# Reading a Mixed Surface: A Nanobody on an NFACT RNA-Binding Domain

How does one binder satisfy a surface that is greasy in the middle and charged around the edge? That is the problem posed by this site on an NFACT RNA-binding domain-containing protein from a viral metagenome. Its strands offer aromatic and aliphatic side chains, while the loops beside them carry acids, a lysine, a glutamine and a glycine. A good partner needs hydrophobic surface, well-placed charge and polar groups, each in its own place.

The structures and the binding outcomes alike are computed from models of the two proteins together; nothing here is measured.

Target sequence: MPRIIQKYIDSLKVEIEYHVGQNAKDNIDILHTSRDNDIWFHIDGEASCHVIAKTNDIVTSNKKQLGHIVSQGAVLCKQFSKFKSAKDVPIVYTKVCNVTPTEKVGQVIATNTKIITI

Starting nanobody sequence: QVQLQESGGGLVQAGESLRLSCAASGGTSIIYAMGWFRQAPGKEREFVASILVKGGKTYAMDFVKGRFTISRDNSKNTLYLQMNSLKPEDTAVYYCAARLGYDSVRSPEDFNYWGQGTQVTVSS

A model of the two together, with the target as the first chain:
């Protein structure tokens, strides 16, 4: 079962729900239950849990608010990975509408991606 | 739909060099990573090196670091493996592979498309 984690984002004054996959099945299940404007996270080039920020209905008014949501999702993605203690971990993210499963379980194609290094 | 064609294999003596090429064609715009794998007789296919299409970050096994260099020409969709200081234990069929999606770029079971392979034979 995926982890469901609430994080308070001070710049938005709301809690954002994050889903963290614990295995390949979880990683696909959280994608199937997500909505187009949710945000997907993964470590670039490595085996990684998938993280979904449940932000489809969250309106951000500026880049700073979006940046705080993204930073928290990246922190969670790193925290639950083999790289939790490493420096300079590249976390890729994009909107869920840009993420498509392949025929290989747990594998997704992602487009229009951005990277945050933490 | 992605098609991969290796070239550049052959017979060489220990200490010599070879450069392998892999031309990619077909729906290549969605390729996440490309890599080289090898299989010696009686052994399982093993990871050699890979490269992320976006950003060009490379990964390689310790046994080839300093001797083999992976690179990619983005304009030609061509993957290369420069193999220097070849040893008899490098003898294998070398396969080019492409991966569409995110996860580890080292596991052969996770790559979606494969070339036919090119033989590299290193004599002592």
């Amino acid at each position: 079962m995926p982890r469901i984690i609430q994080k308070y984002i001070d710049s938005l004054k709301v809690e954002i729900e994050y889903h963290v996959g614990q295995n390949a099945k979880d990683n696909i299940d959280i994608l199937h239950t997500s909505r187009d404007n949710d945000i997907w996270f993964h470590i670039d080039g490595e085996a990684s849990c998938h993280v979904i920020a449940k932000t489809n209905d969250i309106v951000t008014s500026n880049k700073k608010q979006l940046g705080h949501i993204v930073s928290q999702g990246a922190v969670l993605c790193k925290q639950f990975s083999k790289f939790k203690s490493a420096k300079d971990v590249p976390i890729v993210y994009t909107k869920v509408c840009n993420v498509t499963p392949t025929e290989k379980v747990g594998q997704v194609i992602a487009t229009n991606t951005k990277i945050i290094t933490i | 739909q992605v098609q991969l064609q290796e070239s550049g294999g052959g017979l060489v003596q220990a200490g010599e060099s070879l450069r392998l090429s892999c031309a990619a064609s077909g729906g290549t715009s969605i390729i996440y990573a490309m890599g080289w794998f090898r299989q010696a007789p009686g052994k399982e296919r093993e990871f050699v090196a890979s490269i992320l299409v976006k950003g060009g970050k490379t990964y390689a096994m310790d046994f080839v670091k300093g001797r083999f260099t992976i690179s990619r020409d983005n304009s030609k969709n061509t993957l290369y493996l420069q193999m220097n200081s070849l040893k008899p234990e490098d003898t294998a069929v070398y396969y080019c592979a492409a991966r569409l999606g995110y996860d580890s770029v080292r596991s052969p079971e996770d790559f979606n498309y494969w070339g036919q392979g090119t033989q590299v034979t290193v004599s002592s």

On the target, W40, H42, V92, V108, I109 and A110 form the strand surface. D44, G45, E46 and A47 lie in one loop region, and T102, K104 and Q107 in another. The binder reaches them mostly through CDR3, its longest loop. Y32 in CDR1 helps, with side-chain hydrogen bonds to D44 and to the backbone of G45.

## The strand surface and its rim

What happens when the tyrosine in the middle of CDR3 becomes an aliphatic residue, Y102->I? The substitution is computed to be favorable, and the new design becomes the parent. Y102 lies against the target's W40, H42, V92 and A110, and its backbone pairs with that of V108. I102 still covers W40, H42 and V92 and now meets D44, but the A110 contact and the backbone pairing are absent from its model. Isoleucine is hydrophobic enough for this surface, yet the contacts do not explain why it should do better.

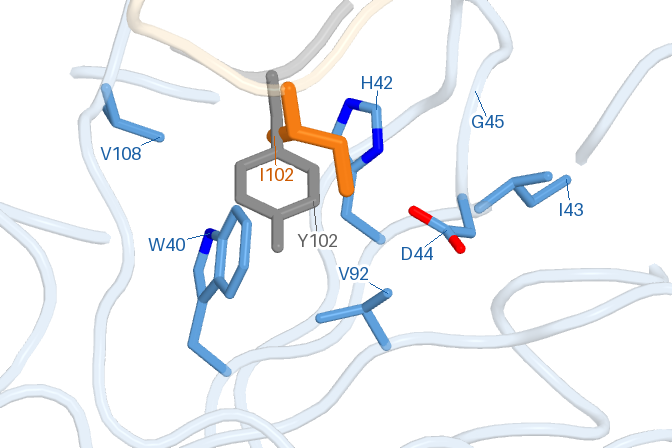
Y102->I in close-up, with the old side chain in gray, the new one in orange and target residues including W40, H42, V92 and V108 in blue. Here and below, any dashes link polar atoms that lie close in one sampled model; the text counts only contacts that most of the models share.

How does the rim respond to L52->M/R106->P, one substitution in CDR2 and one in CDR3? This design is a far poorer predicted binder, so the parent stands. In the parent, L52 rests on D44 and G45, while R106 forms a salt bridge with the target's E46. With both changes, the model finds no reliable placement for either residue. Proline has no charge to offer E46, which may be part of the trouble, but the two substitutions arrive together and their effects cannot be separated.

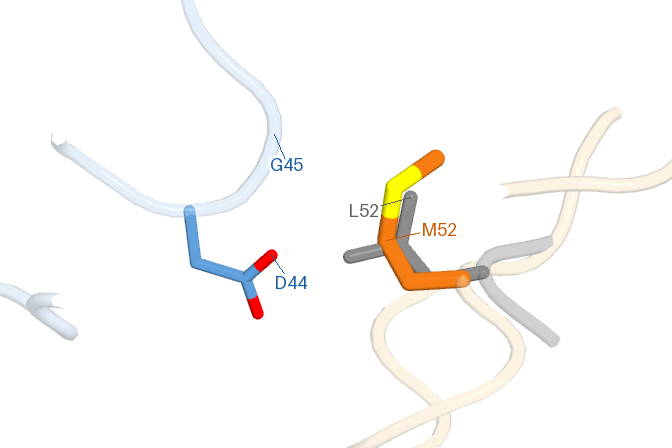
L52->M in close-up, with the target's D44 and G45.

Does it matter where a side chain branches? L100->I tests this in CDR3, keeping the same atoms in a different arrangement. It is predicted to diminish binding, and the parent is kept. Both L100 and I100 rest on the target's I109, so the contact list shows no difference. The likeliest inference is one of shape: leucine's form seems to suit this spot better than isoleucine's.

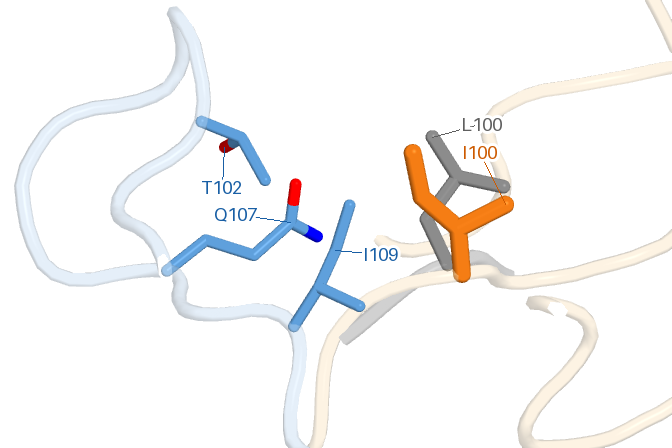
L100->I in close-up, with the target's T102, Q107 and I109.

## The loop around E46 and A47

What do larger side chains do here, with D103->R/S104->N in CDR3? The pair is computed to be strongly unfavorable, and the parent remains. D103 pairs backbone to backbone with E46, and its side chain hydrogen-bonds to the backbone of A47. S104 touches G45, E46 and A47 only lightly. Neither replacement settles into a dependable position. The first substitution turns a negative charge into a positive one on a much bulkier side chain, a plausible source of harm, though the asparagine may share the blame.

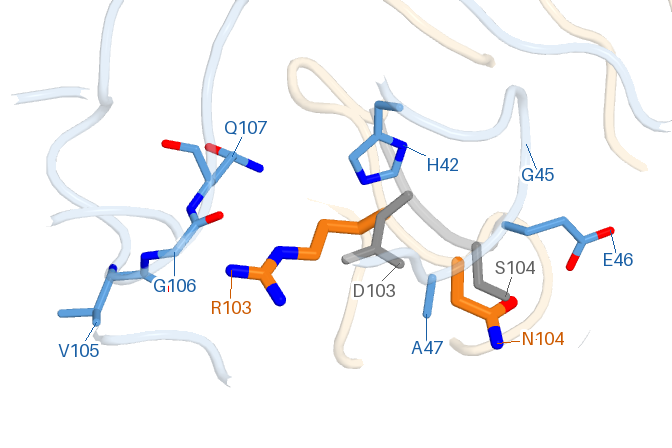
D103->R/S104->N laid onto the parent's pose, with target residues including E46, A47 and Q107.

And if S104 alone changes, to a greasy residue, S104->I? Predicted binding again falls sharply, and the parent does not change. The serine's light contacts with G45, E46 and A47 give way to a side chain the model cannot place with confidence. Isoleucine is bulkier and cannot hydrogen-bond through its side chain, so it is probably a poor match for a spot beside a charged glutamate.

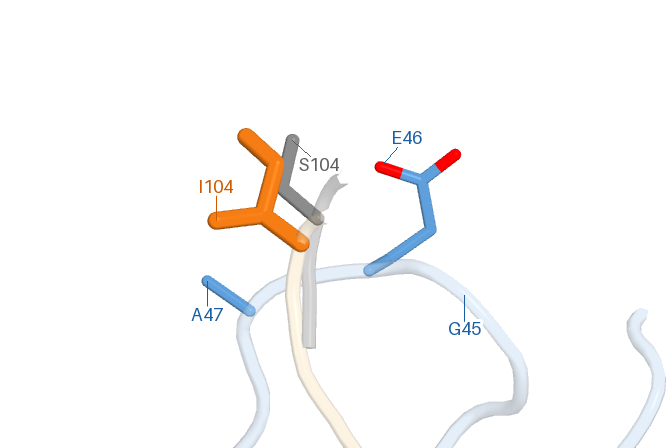
S104->I in close-up, with the target's G45, E46 and A47.

## From the base of CDR3 to its center

What does a positive charge contribute near the target's lysine? R99->L removes one at the start of CDR3. The result is a better predicted binder, and it becomes the parent. R99 sits close to K104, like charge near like charge; L99 makes only a glancing contact with Q107. Around it, D103 shifts from A47 to a salt bridge with K104 and a hydrogen bond to Q107, and V105 gains backbone pairing with G45, while L52 loses its contact with G45. Relief of the repulsion at K104 is a reasonable inference.

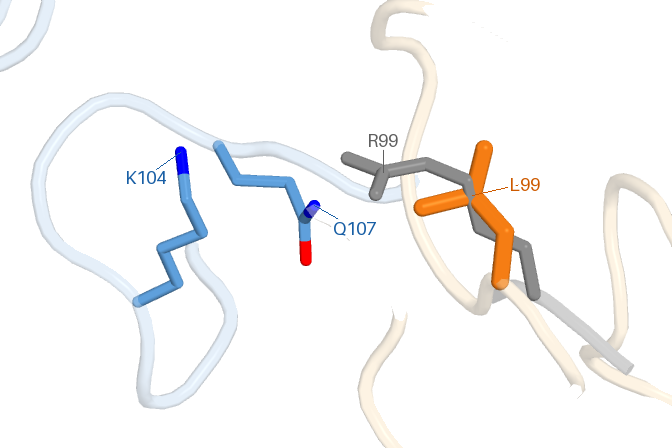
R99->L in close-up, with the target's K104 and Q107.

Can the strand surface take a still larger aromatic, in Y59->K/I102->W? The two substitutions, in CDR2 and CDR3, are together predicted to diminish binding severely, and the parent holds. Y59 brushes D44, G45 and E46; I102 covers W40, H42 and V92 and pairs through its backbone with V108. Both new residues lack a trustworthy position in the model. Tryptophan may simply be too big here, but the lysine arrives with it, so that remains a suspicion.

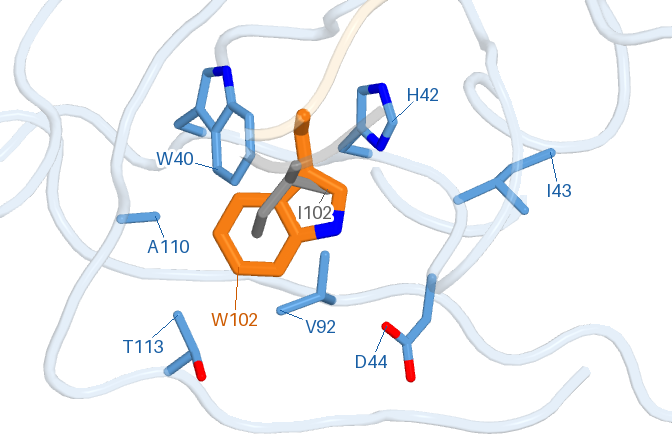
I102->W in close-up, with target residues including W40, H42, V92 and A110.

Is there room for a side chain at G101, next door? G101->I puts a bulky one there. The change is computed to be highly unfavorable and is not carried forward. The glycine lies close to T102, Q107, V108 and I109 on the target, touching each lightly, whereas the isoleucine finds no settled pose. Glycine has no side chain at all, so crowding is the natural inference.

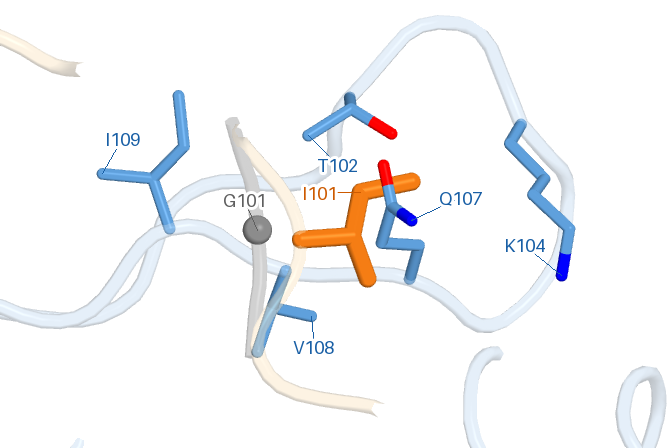
G101->I laid onto the parent's pose, with the target's T102, K104, Q107, V108 and I109.

What if CDR2 loses an aromatic while CDR3 gains one, as in Y59->L/L100->F? This design is a poorer predicted binder than the parent, which stays in place. L59 keeps no lasting contact with the target, where Y59 had at least brushed the D44 to E46 loop. F100 rests on I109, while L100 had touched T102 and I109 lightly. The added contact at I109 evidently does not rescue the pair. Losing the tyrosine's contacts may matter, but the phenylalanine could equally be at fault.

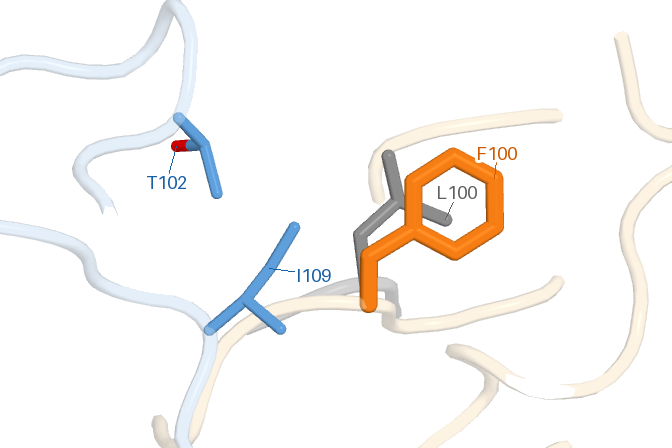
L100->F in close-up, with the target's T102 and I109.

## The K104 and Q107 edge

How much does an acid near K104 matter at the far end of CDR3? D110->A takes one away. The substitution is predicted to boost binding, and the design becomes the parent. D110 forms a salt bridge with the target's K104, and its backbone hydrogen-bonds to Q107. The binder's new A110 gives up the salt bridge but keeps the backbone bond, and S104 gains contact with E46. The contacts do not account for the gain, since a favorable charge pair disappears. They do show that the bond to Q107 needs no particular side chain.

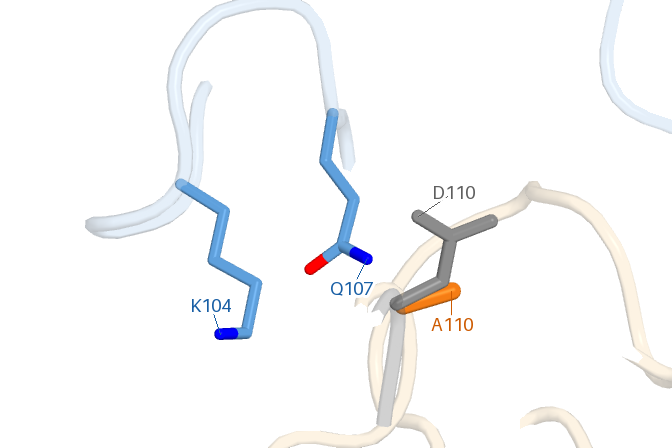
D110->A in close-up, with the target's K104 and Q107.

Does its neighbor respond to an even larger change, E109->Y, from an acid to an aromatic? Predicted binding is essentially unchanged, and the parent is retained. Both E109 and Y109 graze K104 and do little else. A residue so lightly engaged probably has little influence, whatever its charge or size.

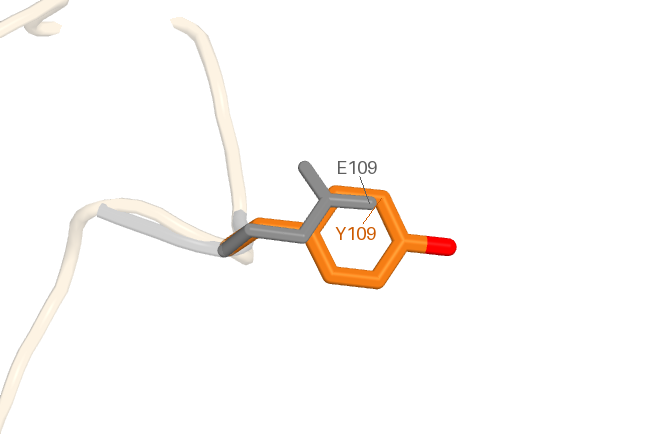
E109->Y in close-up, where no target residue is close enough to be drawn.

What does D103 offer that a ring cannot? D103->H asks this of the position alone. It is computed to be unfavorable, and the parent carries on. D103 contacts Q107 and hydrogen-bonds to it; H103 keeps the contact but not the hydrogen bond. L100 also loses its hold on I109, and S104 its contact with E46. Histidine lacks aspartate's negative charge, which plausibly suits a neighborhood containing K104.

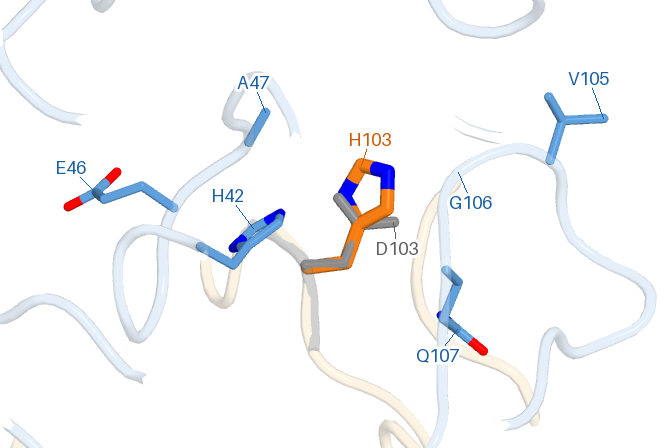
D103->H in close-up, with target residues including E46, A47 and Q107.

## Along CDR3, from G45 to Q107

Can the valine facing G45 be exchanged for an acid, V105->D? The model forecasts a large loss of binding, and the parent is unchanged. V105 rests on G45 and pairs with it backbone to backbone; D105 has no lasting contact with the target. L52 regains contact with G45, and the side chains of Y59 and R106 hydrogen-bond to its backbone, but D103 loses its hydrogen bond to Q107 and S104 its contact with A47. G45 sits between D44 and E46, so a further negative charge is likely to be repelled.

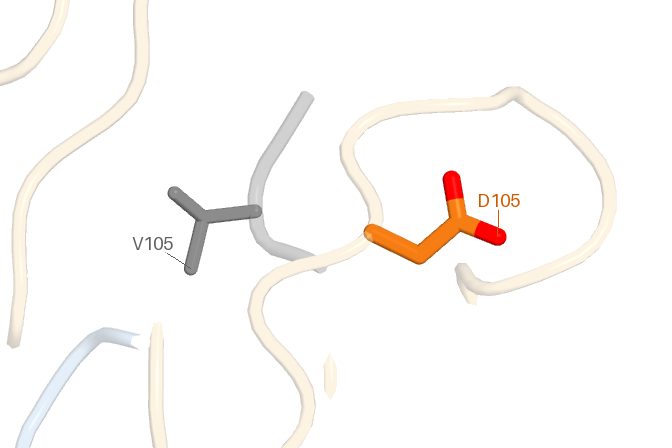
V105->D in close-up, the parent laid onto the new pose, with no target residue close enough to be drawn.

Would a small polar side chain fare differently at the glycine, in G101->S? It is a poorer predicted binder, and the parent stays. S101 does gain a hydrogen bond to Q107 and contact with it. Meanwhile D103 loses its contact with Q107, N112 its hydrogen bond to the same residue, and S104 its contact with E46. One new bond appears to displace established ones, so even a small side chain may be too much here.

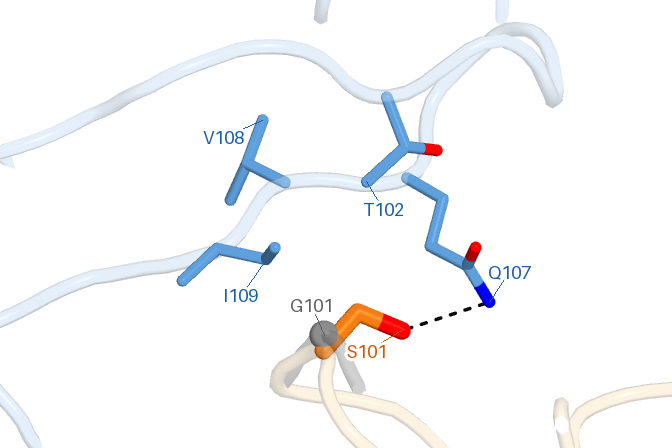
G101->S in close-up, with the target's T102, Q107, V108 and I109.

What follows from A110->Y/N112->T at the end of the loop? Together they are predicted to diminish binding, and the parent remains in use. Y110 preserves the backbone hydrogen bond to Q107, as expected of a bond that does not use the side chain. T112 loses the one N112 makes to Q107 and only skims K104. That lost bond is a reasonable suspect, though the bulky tyrosine cannot be cleared.

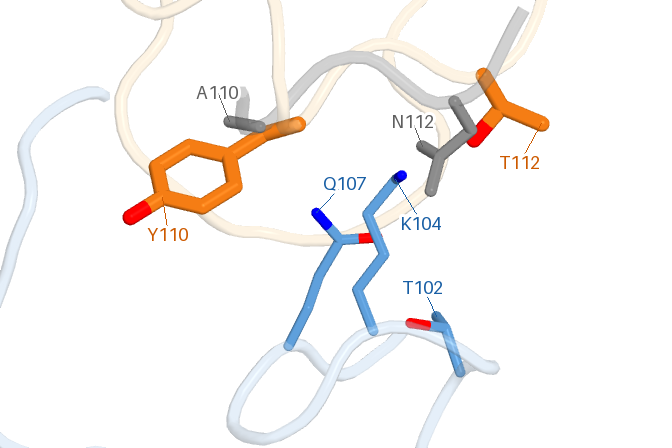
A110->Y/N112->T in close-up, with the target's T102, K104 and Q107.

How does the center of CDR3 respond when a tyrosine returns alongside a new acid, in I102->Y/S104->D? The pair is computed to be favorable, and this design replaces the parent. Y102 makes the same set of contacts as I102: W40, H42, V92 and A110, with backbone pairing to V108. D104 still rests on A47 but lies near E46, a like charge that would be expected to count against it. The contacts therefore leave the gain unexplained, and neither substitution can claim it alone.

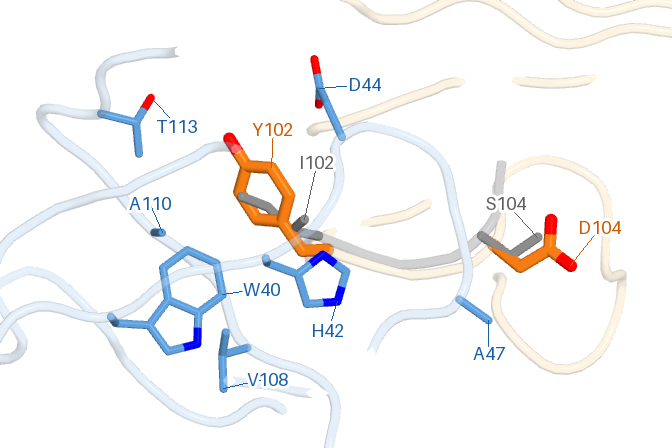
I102->Y/S104->D in close-up, with target residues including W40, H42, A47, V108 and A110.

## The assembled interface

The last design is also the best overall, with far stronger predicted binding than the start. It differs from the starting sequence at three positions: L99, D104 and A110. Position 102 is tyrosine once more.

Final nanobody sequence: QVQLQESGGGLVQAGESLRLSCAASGGTSIIYAMGWFRQAPGKEREFVASILVKGGKTYAMDFVKGRFTISRDNSKNTLYLQMNSLKPEDTAVYYCAALLGYDDVRSPEAFNYWGQGTQVTVSS

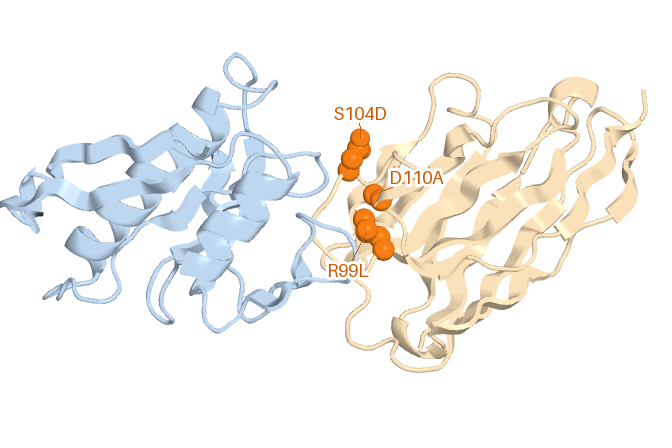
The whole final complex, with the target in pale blue, the binder in pale orange and the side chains that differ from the start as orange spheres.

## What this target wants from a binder

The predictions favor a CDR3 that covers the strands with hydrophobic surface and meets the loops with selected polar groups. At 102, facing W40, H42 and V92, both tyrosine and isoleucine serve, and which does better may depend on the surrounding sequence. Tryptophan appears only in a poor pair. Leucine is favored at 100, against I109: isoleucine alone is worse, and phenylalanine is worse in company. Glycine is favored at 101, where both side chains tried are unfavorable.

Near the charged loops, aspartate is the best residue tried at 103, close to K104 and Q107. Position 104 accepts serine or, in a favorable pair, aspartate, but not isoleucine. Valine suits 105, beside G45, and an acid there is costly. R106 offers E46 an opposite charge, though its only replacement came with a second change. Y32 and N112 supply hydrogen bonds worth keeping, but Y32 is never varied and N112 only alongside another residue.

Around K104, the models favor leucine over arginine at 99 and alanine over aspartate at 110, while 109 tolerates very different residues. The first fits simple charge logic; the second does not. Matching charges is a useful guide on this surface, but no guarantee. What to avoid is clearer: bulk at 101, a greasy side chain at 104 and a negative charge at 105.